Mutating a nanobody against the helical face of an actinomycete carrier protein

The most distinctive residue of the site was a serine in an aspartate-serine-leucine motif, the usual point at which carrier proteins receive their phosphopantetheine arm. It belonged to the target, a phosphopantetheine-binding protein from Actinomycetes, possibly represented here by a single domain. The binder was a nanobody of 120 residues.

Target sequence: MHEEVRAVLRTVPKLAGVVDTLPVDADLWAAGMDSLTSVHVMVRLEDHFDLQFSEDALTRDTFGSIQAIAAAVSAVVASREGVTR

Starting nanobody: EVQLAESGGGLVEPGGSLRLSCAASGRISSIIFMGWGRQAPGKQRELVATISKRMSAFYVDSVKGRFTISRDNAKNTVYLQMNSLKPEDTAVYYCNALVRLKSGHEVFSWGQGTQVTVSS

Here is the predicted structure of the unmutated complex.
């Protein structure tokens, strides 16, 4: 999961230059995340994982690290109809 | 290559409502997301609301329950219904969009802005 998230972050220009060297618990807000960048990330994640985030999942903490993003993605995957289409 | 045309701003008393519209035009293949930001005098632009192509809608805390974003994909248009307006909502409101062009490139754009004034 972490490496798939890293691949998605690589597609976001603001983060692309640093994401390959960041530890999974590193602070993304210190590394260039901001409100608009987090929307970019969210949309890329939704497309990559074929999911839809709920409004309560979209917090500053959710986008705080690769690890936090991976946890949020995993939670959404677990809540949909067993990955049925 | 992408033009964003905002409308619907104006002057309103506290507690009033406005509805903003923004239409995207150009050589657009698809709209990835659209939304709204705002900038009050002397402040940084802040994100207000965004809606994805999957209809995930996100709001800044200060407008939750008062503002509703919606999207008409057939018209490449986003709307912001603003209810229970407060003086602190006074700002220039900018439409934004991330679009995929017919060329295959992705472009993020801001509109020219529309003034919303809530006078006490």
């Amino acid at each position: 999961m972490h490496e798939e998230v890293r691949a998605v972050l690589r597609t976001v220009p603001k983060l692309a230059g640093v994401v390959d060297t960041l530890p999974v618990d590193a602070d993304l807000w210190a590394a260039g995340m901001d409100s608009l960048t987090s929307v970019h990330v969210m949309v890329r994640l939704e497309d990559h994982f074929d999911l839809q985030f709920s409004e309560d999942a979209l917090t500053r903490d959710t986008f705080g690290s690769i690890q936090a993003i991976a946890a949020a993605v995993s939670a959404v995957v677990a809540s949909r109809e067993g990955v049925t289409r | 290559e992408v033009q964003l045309a905002e409308s619907g701003g104006g002057l309103v008393e506290p507690g009033g409502s406005l509805r903003l519209s923004c239409a995207a035009s150009g050589r657009i293949s698809s709209i990835i997301f659209m939304g709204w930001g705002r900038q009050a005098p002397g402040k940084q632009r802040e994100l207000v609301a965004t809606i994805s192509k999957r209809m995930s809608a996100f709001y800044v805390d200060s407008v939750k329950g008062r503002f509703t974003i919606s999207r008409d994909n057939a018209k490449n248009t986003v709307y912001l219904q603003m209810n229970s307006l407060k003086p602190e909502d006074t700002a220039v409101y900018y439409c934004n969009a991330l679009v995929r062009l017919k060329s295959g490139h992705e472009v993020f754009s801001w509109g020219q802005g529309t003034q919303v004034t809530v006078s006490s």

All structures and effects described here were computed by a model rather than measured. Numbering ran sequentially along each chain and followed no antibody convention. From that serine, S35, the target's surface extended along a helix bearing L36, V39, H40, M42, V43, R44, E46 and D47, and on to D50, Q52, E55 and L58. Mutations are always those of the binder, and each mutant was compared with the parent sequence, meaning the best design up to that point.

The first mutant was R54D/S56T, in CDR2. The binder's R54 had formed salt bridges with the target's D47 and D50, lain against E46 and hydrogen-bonded through the backbone to Q52, while the binder's S56 had hydrogen-bonded to E46. The predicted consequence for complex formation was a loss, and the model could not place the mutant reliably. An aspartate among carboxylates was probably repelled, although the mutations were not separated.

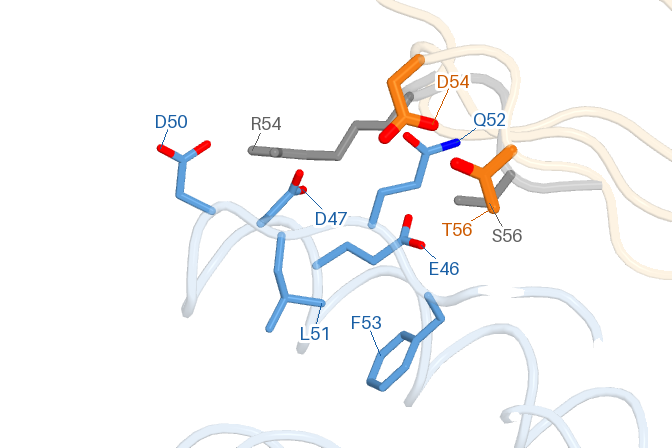
R54D/S56T laid onto the parent pose near the target's E46, D47 and D50, with old side chains in gray, new ones in orange and target residues in blue. Only one of the repeated predictions is pictured each time, with dashes for its possible hydrogen bonds; some don't hold up in repeat predictions, and the text doesn't count them.

S52H replaced a serine that had also hydrogen-bonded to the target's E46. With this mutation in place, predicted binding fell. No dependable pose emerged, perhaps because an imidazole ring needed more room than was available beside the helix.

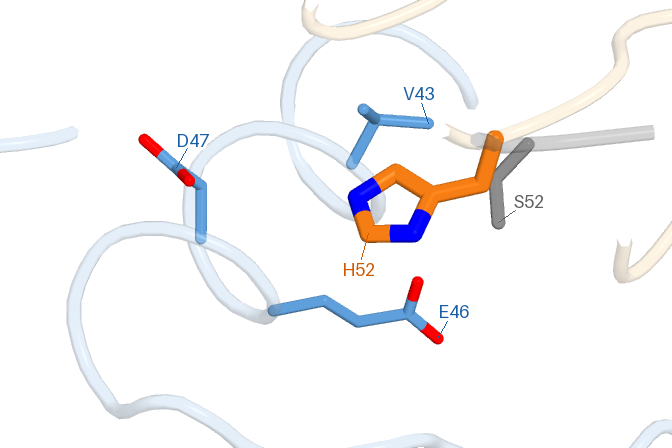
S52H with the target's V43, E46 and D47.

L98P altered a leucine at the base of CDR3 that had rested on the target's H40. When it was introduced, modelled binding declined and the arrangement of the complex became uncertain. Proline lacks a backbone amide hydrogen and may have distorted the strand supporting the loop.

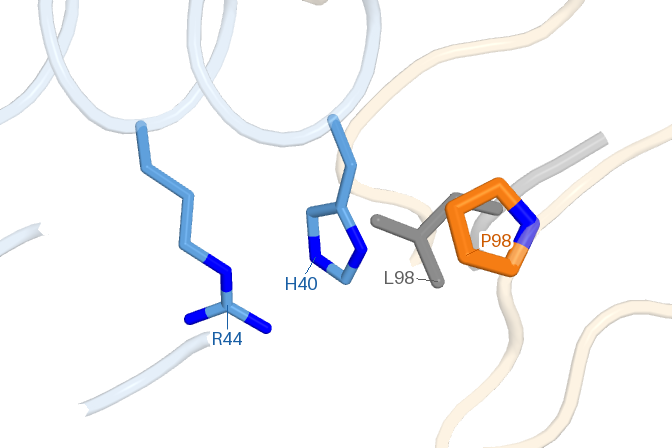
L98P with the target's H40 and R44.

T50I/S56L made CDR2 more hydrophobic where the threonine had touched the target's V39 and the serine had bonded to E46. In the prediction, the pair appeared to compromise binding, and no convincing complex formed. Leucine could not replace the serine's hydrogen bond, but crowding by isoleucine was also possible.

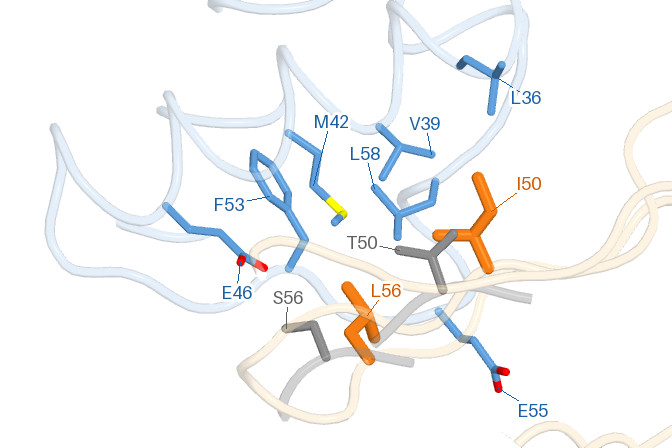
T50I/S56L with the target's V39, M42 and E46.

I32V shortened a CDR1 residue that had leaned on the target's V43. The mutant's computed affinity was roughly maintained. Valine still reached V43, suggesting that the extra carbon contributed little, and the parent sequence was retained.

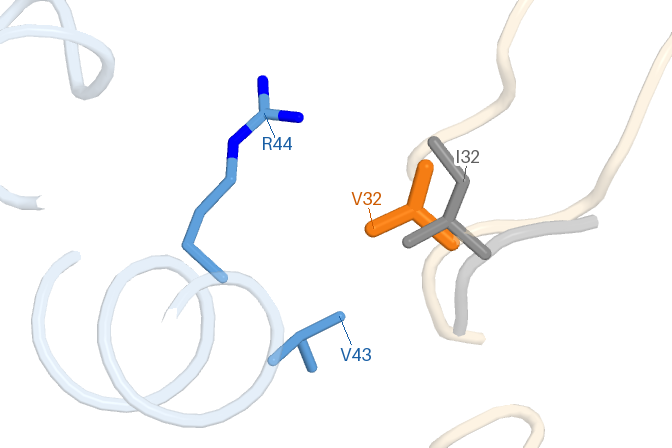
I32V with the target's V43 and R44.

S52T/F58E changed the serine bonded to the target's E46 and a phenylalanine lying against the target's L58. Interaction was predicted to be disfavoured, and the mutant had no trustworthy pose. A charge beside leucine was the more obvious suspect, though this mutant alone could not establish that.

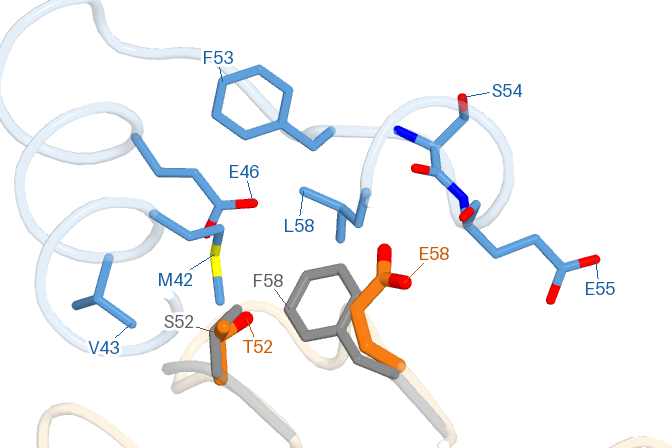
S52T/F58E laid onto the parent pose near the target's M42, E46 and L58.

S52T/F58S replaced the same partners of the target's E46 and L58, this time with serine at position 58. The modelled result was no real difference, and the parent sequence stayed. The binder's T52 kept the bond to E46 and added packing against M42 and V43, while its S58 still touched the target's L58. Threonine was therefore tolerated in this pairing, although opposing effects could have cancelled.

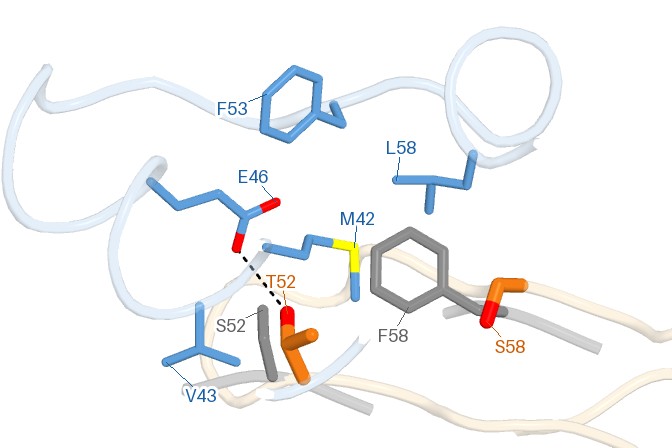
S52T/F58S with the target's M42, V43, E46 and L58.

F58E was then made alone, again removing the ring that had met the target's L58. With glutamate in place, predicted binding fell and the pose was unresolved. Since serine had been accepted there alongside S52T, negative charge on a hydrophobic patch of an acidic target was a likelier cause than loss of the ring.

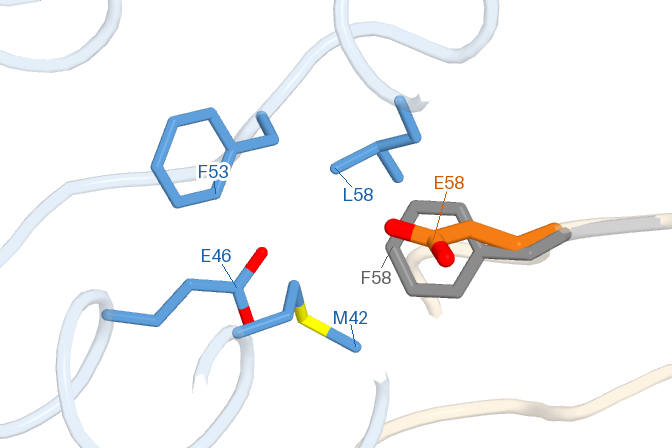
F58E laid onto the parent pose near the target's M42, E46 and L58.

T50N/S56G exchanged the threonine on the target's V39 and the serine bonded to E46. When the pair was introduced, computed binding declined, with no settled placement of the nanobody. Asparagine was a polar partner for valine, and glycine removed the hydroxyl and loosened the loop, so either could have been responsible.

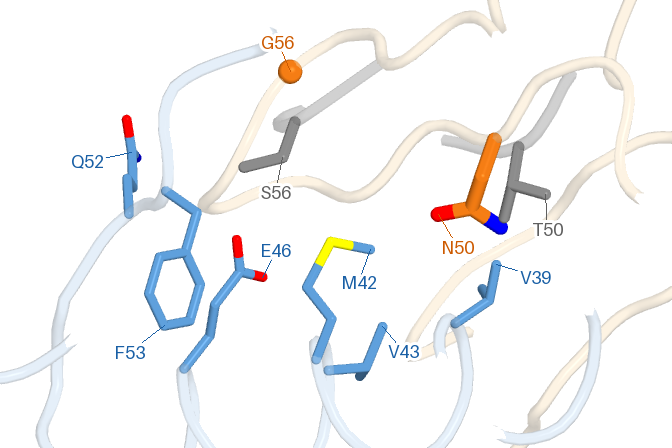
T50N/S56G with the target's V39, M42 and E46.

I32Q/S56D altered the binder's contacts with the target's V43 and E46, respectively. According to the model, it appeared to compromise binding, and no reliable contacts could be read. Aspartate would have set one carboxylate against another, while glutamine offered V43 a more polar surface.

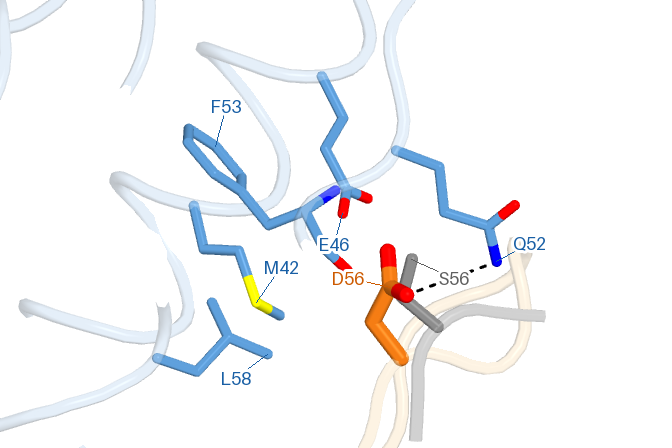
S56D with the target's M42, E46 and Q52.

R54E reversed the charge of the arginine that had bridged the target's D47 and D50. The mutant's predicted affinity decreased, and the model found no secure pose. This single mutation supported the inference that an acid at position 54 was repelled by the target's acidic cluster.

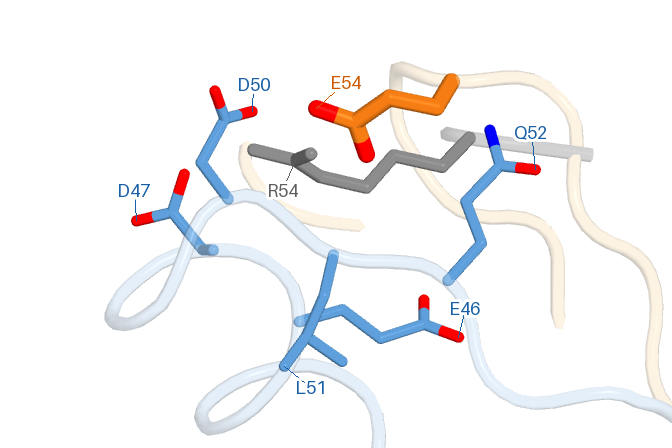
R54E with the target's E46, D47 and D50.

T50R/L98Y enlarged the residues that had touched the target's V39 and H40. Interaction was expected to be disfavoured, and the complex was poorly defined. Either side chain may have crowded the helix. Every replacement of the binder's T50 had fared poorly, but always with a second mutation, so its own requirements remained uncertain.

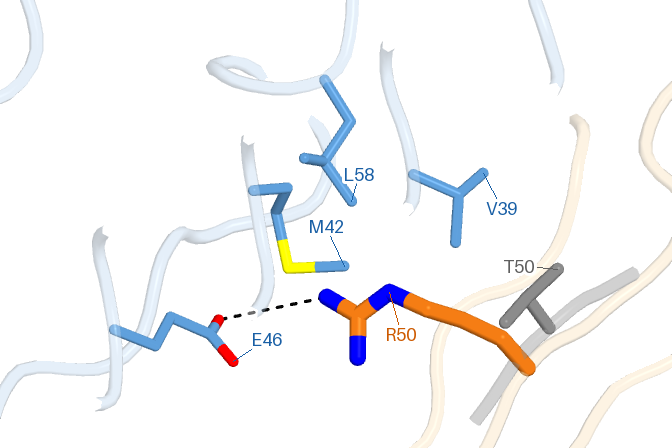
T50R with the target's V39, M42 and E46.

S56T/A57I changed the serine bonded to the target's E46 and an alanine that had only grazed E55. The predicted consequence was a gain, and this mutant became the parent sequence. The binder's T56 packed against the target's M42 and E46 and hydrogen-bonded to E46 and Q52, although the binder's S52 lost its own bond to E46. The new I57 merely brushed the target's E55 and L58. Threonine plausibly helped by adding a methyl while keeping a hydroxyl, but the credit belonged to the pair. Its earlier showing with R54D probably reflected the aspartate.

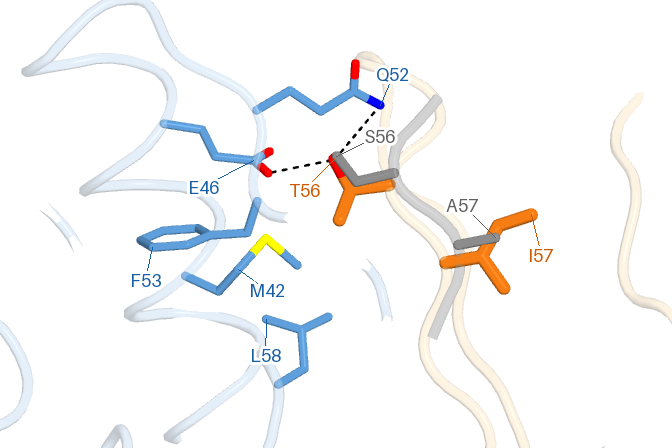
S56T/A57I with the target's M42, E46, Q52 and L58.

K53L/R54K followed. The lysine had formed a salt bridge with the target's D47, and the arginine had bridged D47 and D50, now also bonding to the backbone of L51. With both mutations in place, modelled binding fell. The binder's L53 made no lasting contact, and its K54 kept the target's E46, D50 and Q52 but lost D47 and L51. Leaving D47 unpaired was a likely cost, with lysine apparently unable to match the spread of arginine's guanidinium group.

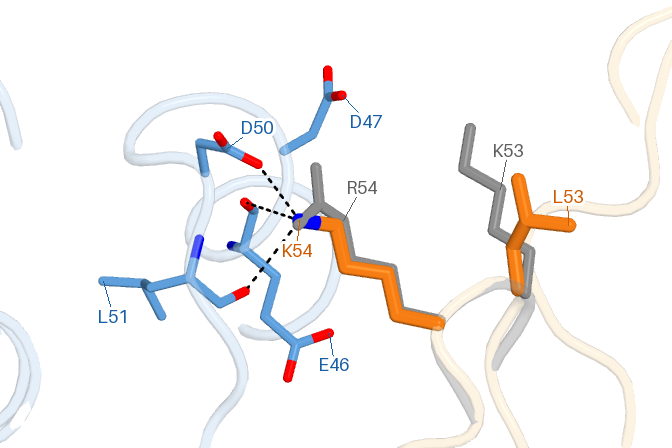
K53L/R54K with the target's D47, D50 and L51.

S52I replaced a serine that by now only skimmed the target's V43 and E46. When it was introduced, predicted binding declined sharply and no credible pose remained. The serine's faint contacts did not explain so large an effect. Taken with the histidine and threonine mutants, it suggested a tight space suited to a small hydroxyl side chain.

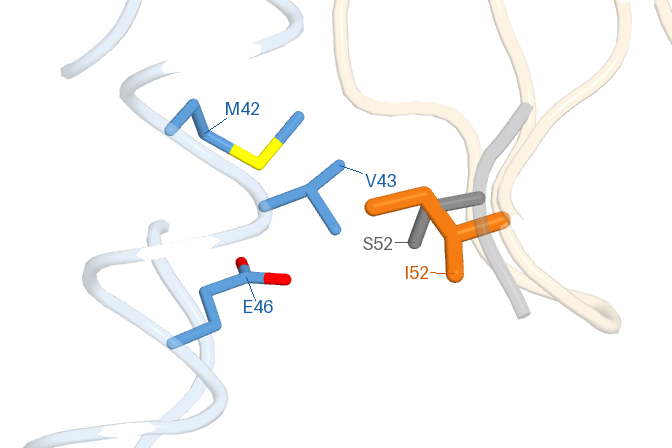
S52I laid onto the parent pose near the target's M42, V43 and E46.

F58W enlarged a ring that, in this parent sequence, scarcely reached the target's L58. In the model it appeared to boost binding, and it was carried forward. The tryptophan packed against the target's S35 and L58, probably because the broader, uncharged indole spanned a gap that phenylalanine had left open.

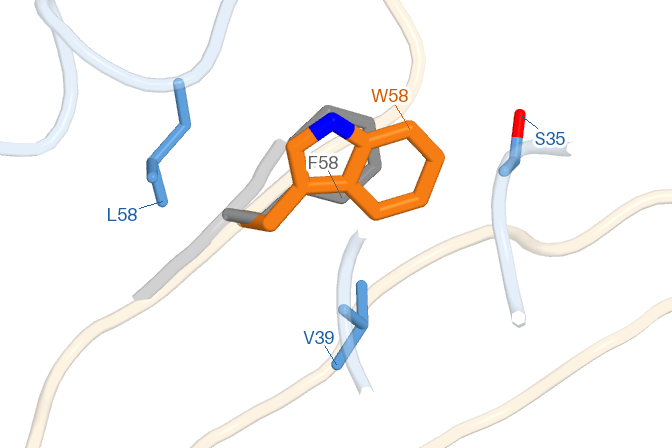
F58W with the target's S35, V39 and L58.

Y59R replaced a tyrosine that had lain against the target's E55. The mutant's computed affinity increased, and it became the parent sequence. The arginine formed a salt bridge with E55, and the binder's neighbouring W58 gained contact with the target's V39. Charge pairing probably drove the improvement, perhaps helped by closer seating of the indole.

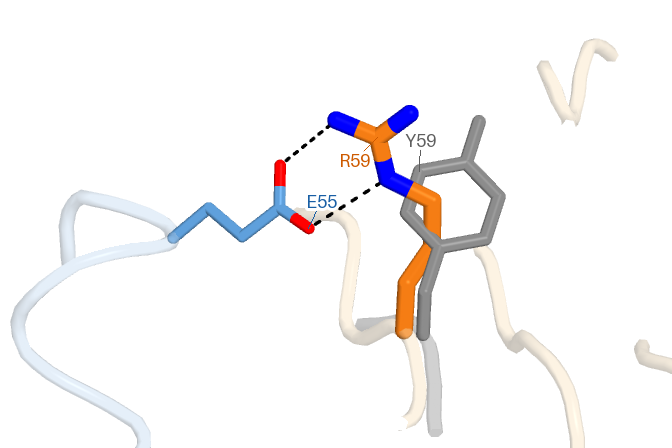
Y59R with the target's E55.

F33Y/F108Y added hydroxyls to the binder's F33 in CDR1, which had covered the target's L36, V39, H40 and V43, and to its F108 in CDR3, which had touched L36. Interaction was predicted to be strongly disfavoured. Y33 retained L36 and V39 but lost H40 and V43, while Y108 kept L36 and gained a hydrogen bond to H40. A hydroxyl may have displaced the central ring from its largely nonpolar seat, although neither mutation was tested alone.

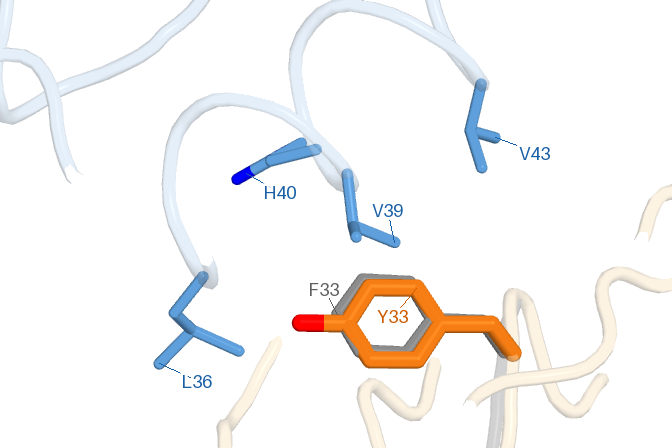
F33Y with the target's L36, V39, H40 and V43.

The best design overall carried S56T/A57I/F58W/Y59R. It was predicted to bind far better than the starting nanobody, with a confidently modelled interface in which the binder's I57 now packed against the target's E55.

Final nanobody: EVQLAESGGGLVEPGGSLRLSCAASGRISSIIFMGWGRQAPGKQRELVATISKRMTIWRVDSVKGRFTISRDNAKNTVYLQMNSLKPEDTAVYYCNALVRLKSGHEVFSWGQGTQVTVSS

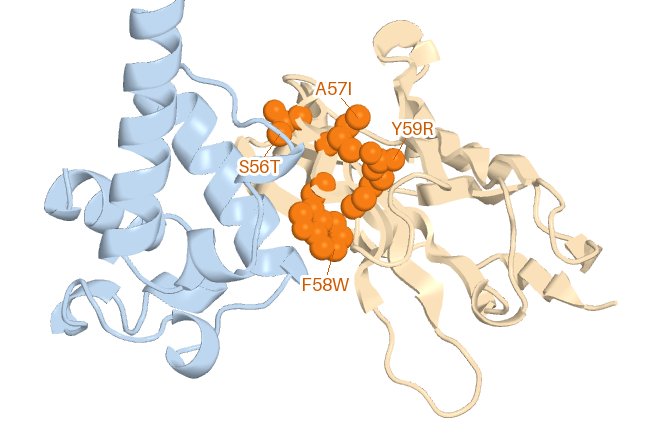
The final complex, with the target in pale blue, the binder in pale orange and the side chains that differ from the start as orange spheres.

The predictions favoured a binder that covered the target's L36, V39, H40 and V43 with largely nonpolar side chains, centred on F33 and flanked by isoleucine or valine at 32, T50, L98 and F108. At the target's acidic residues they favoured arginine at binder position 54 for D47 and D50, arginine at 59 for E55, and threonine at 56, alongside I57, for E46 and Q52. Tryptophan at binder position 58 best covered the target's S35, V39 and L58, while position 52 was best kept small and hydroxylated. The predictions argued against acids at 54 or 58, bulk at 52 and proline at 98, and, on the evidence of paired mutations only, against replacing T50, removing the hydroxyl at 56, weakening the basic pair at 53 and 54, or placing tyrosines at 33 and 108.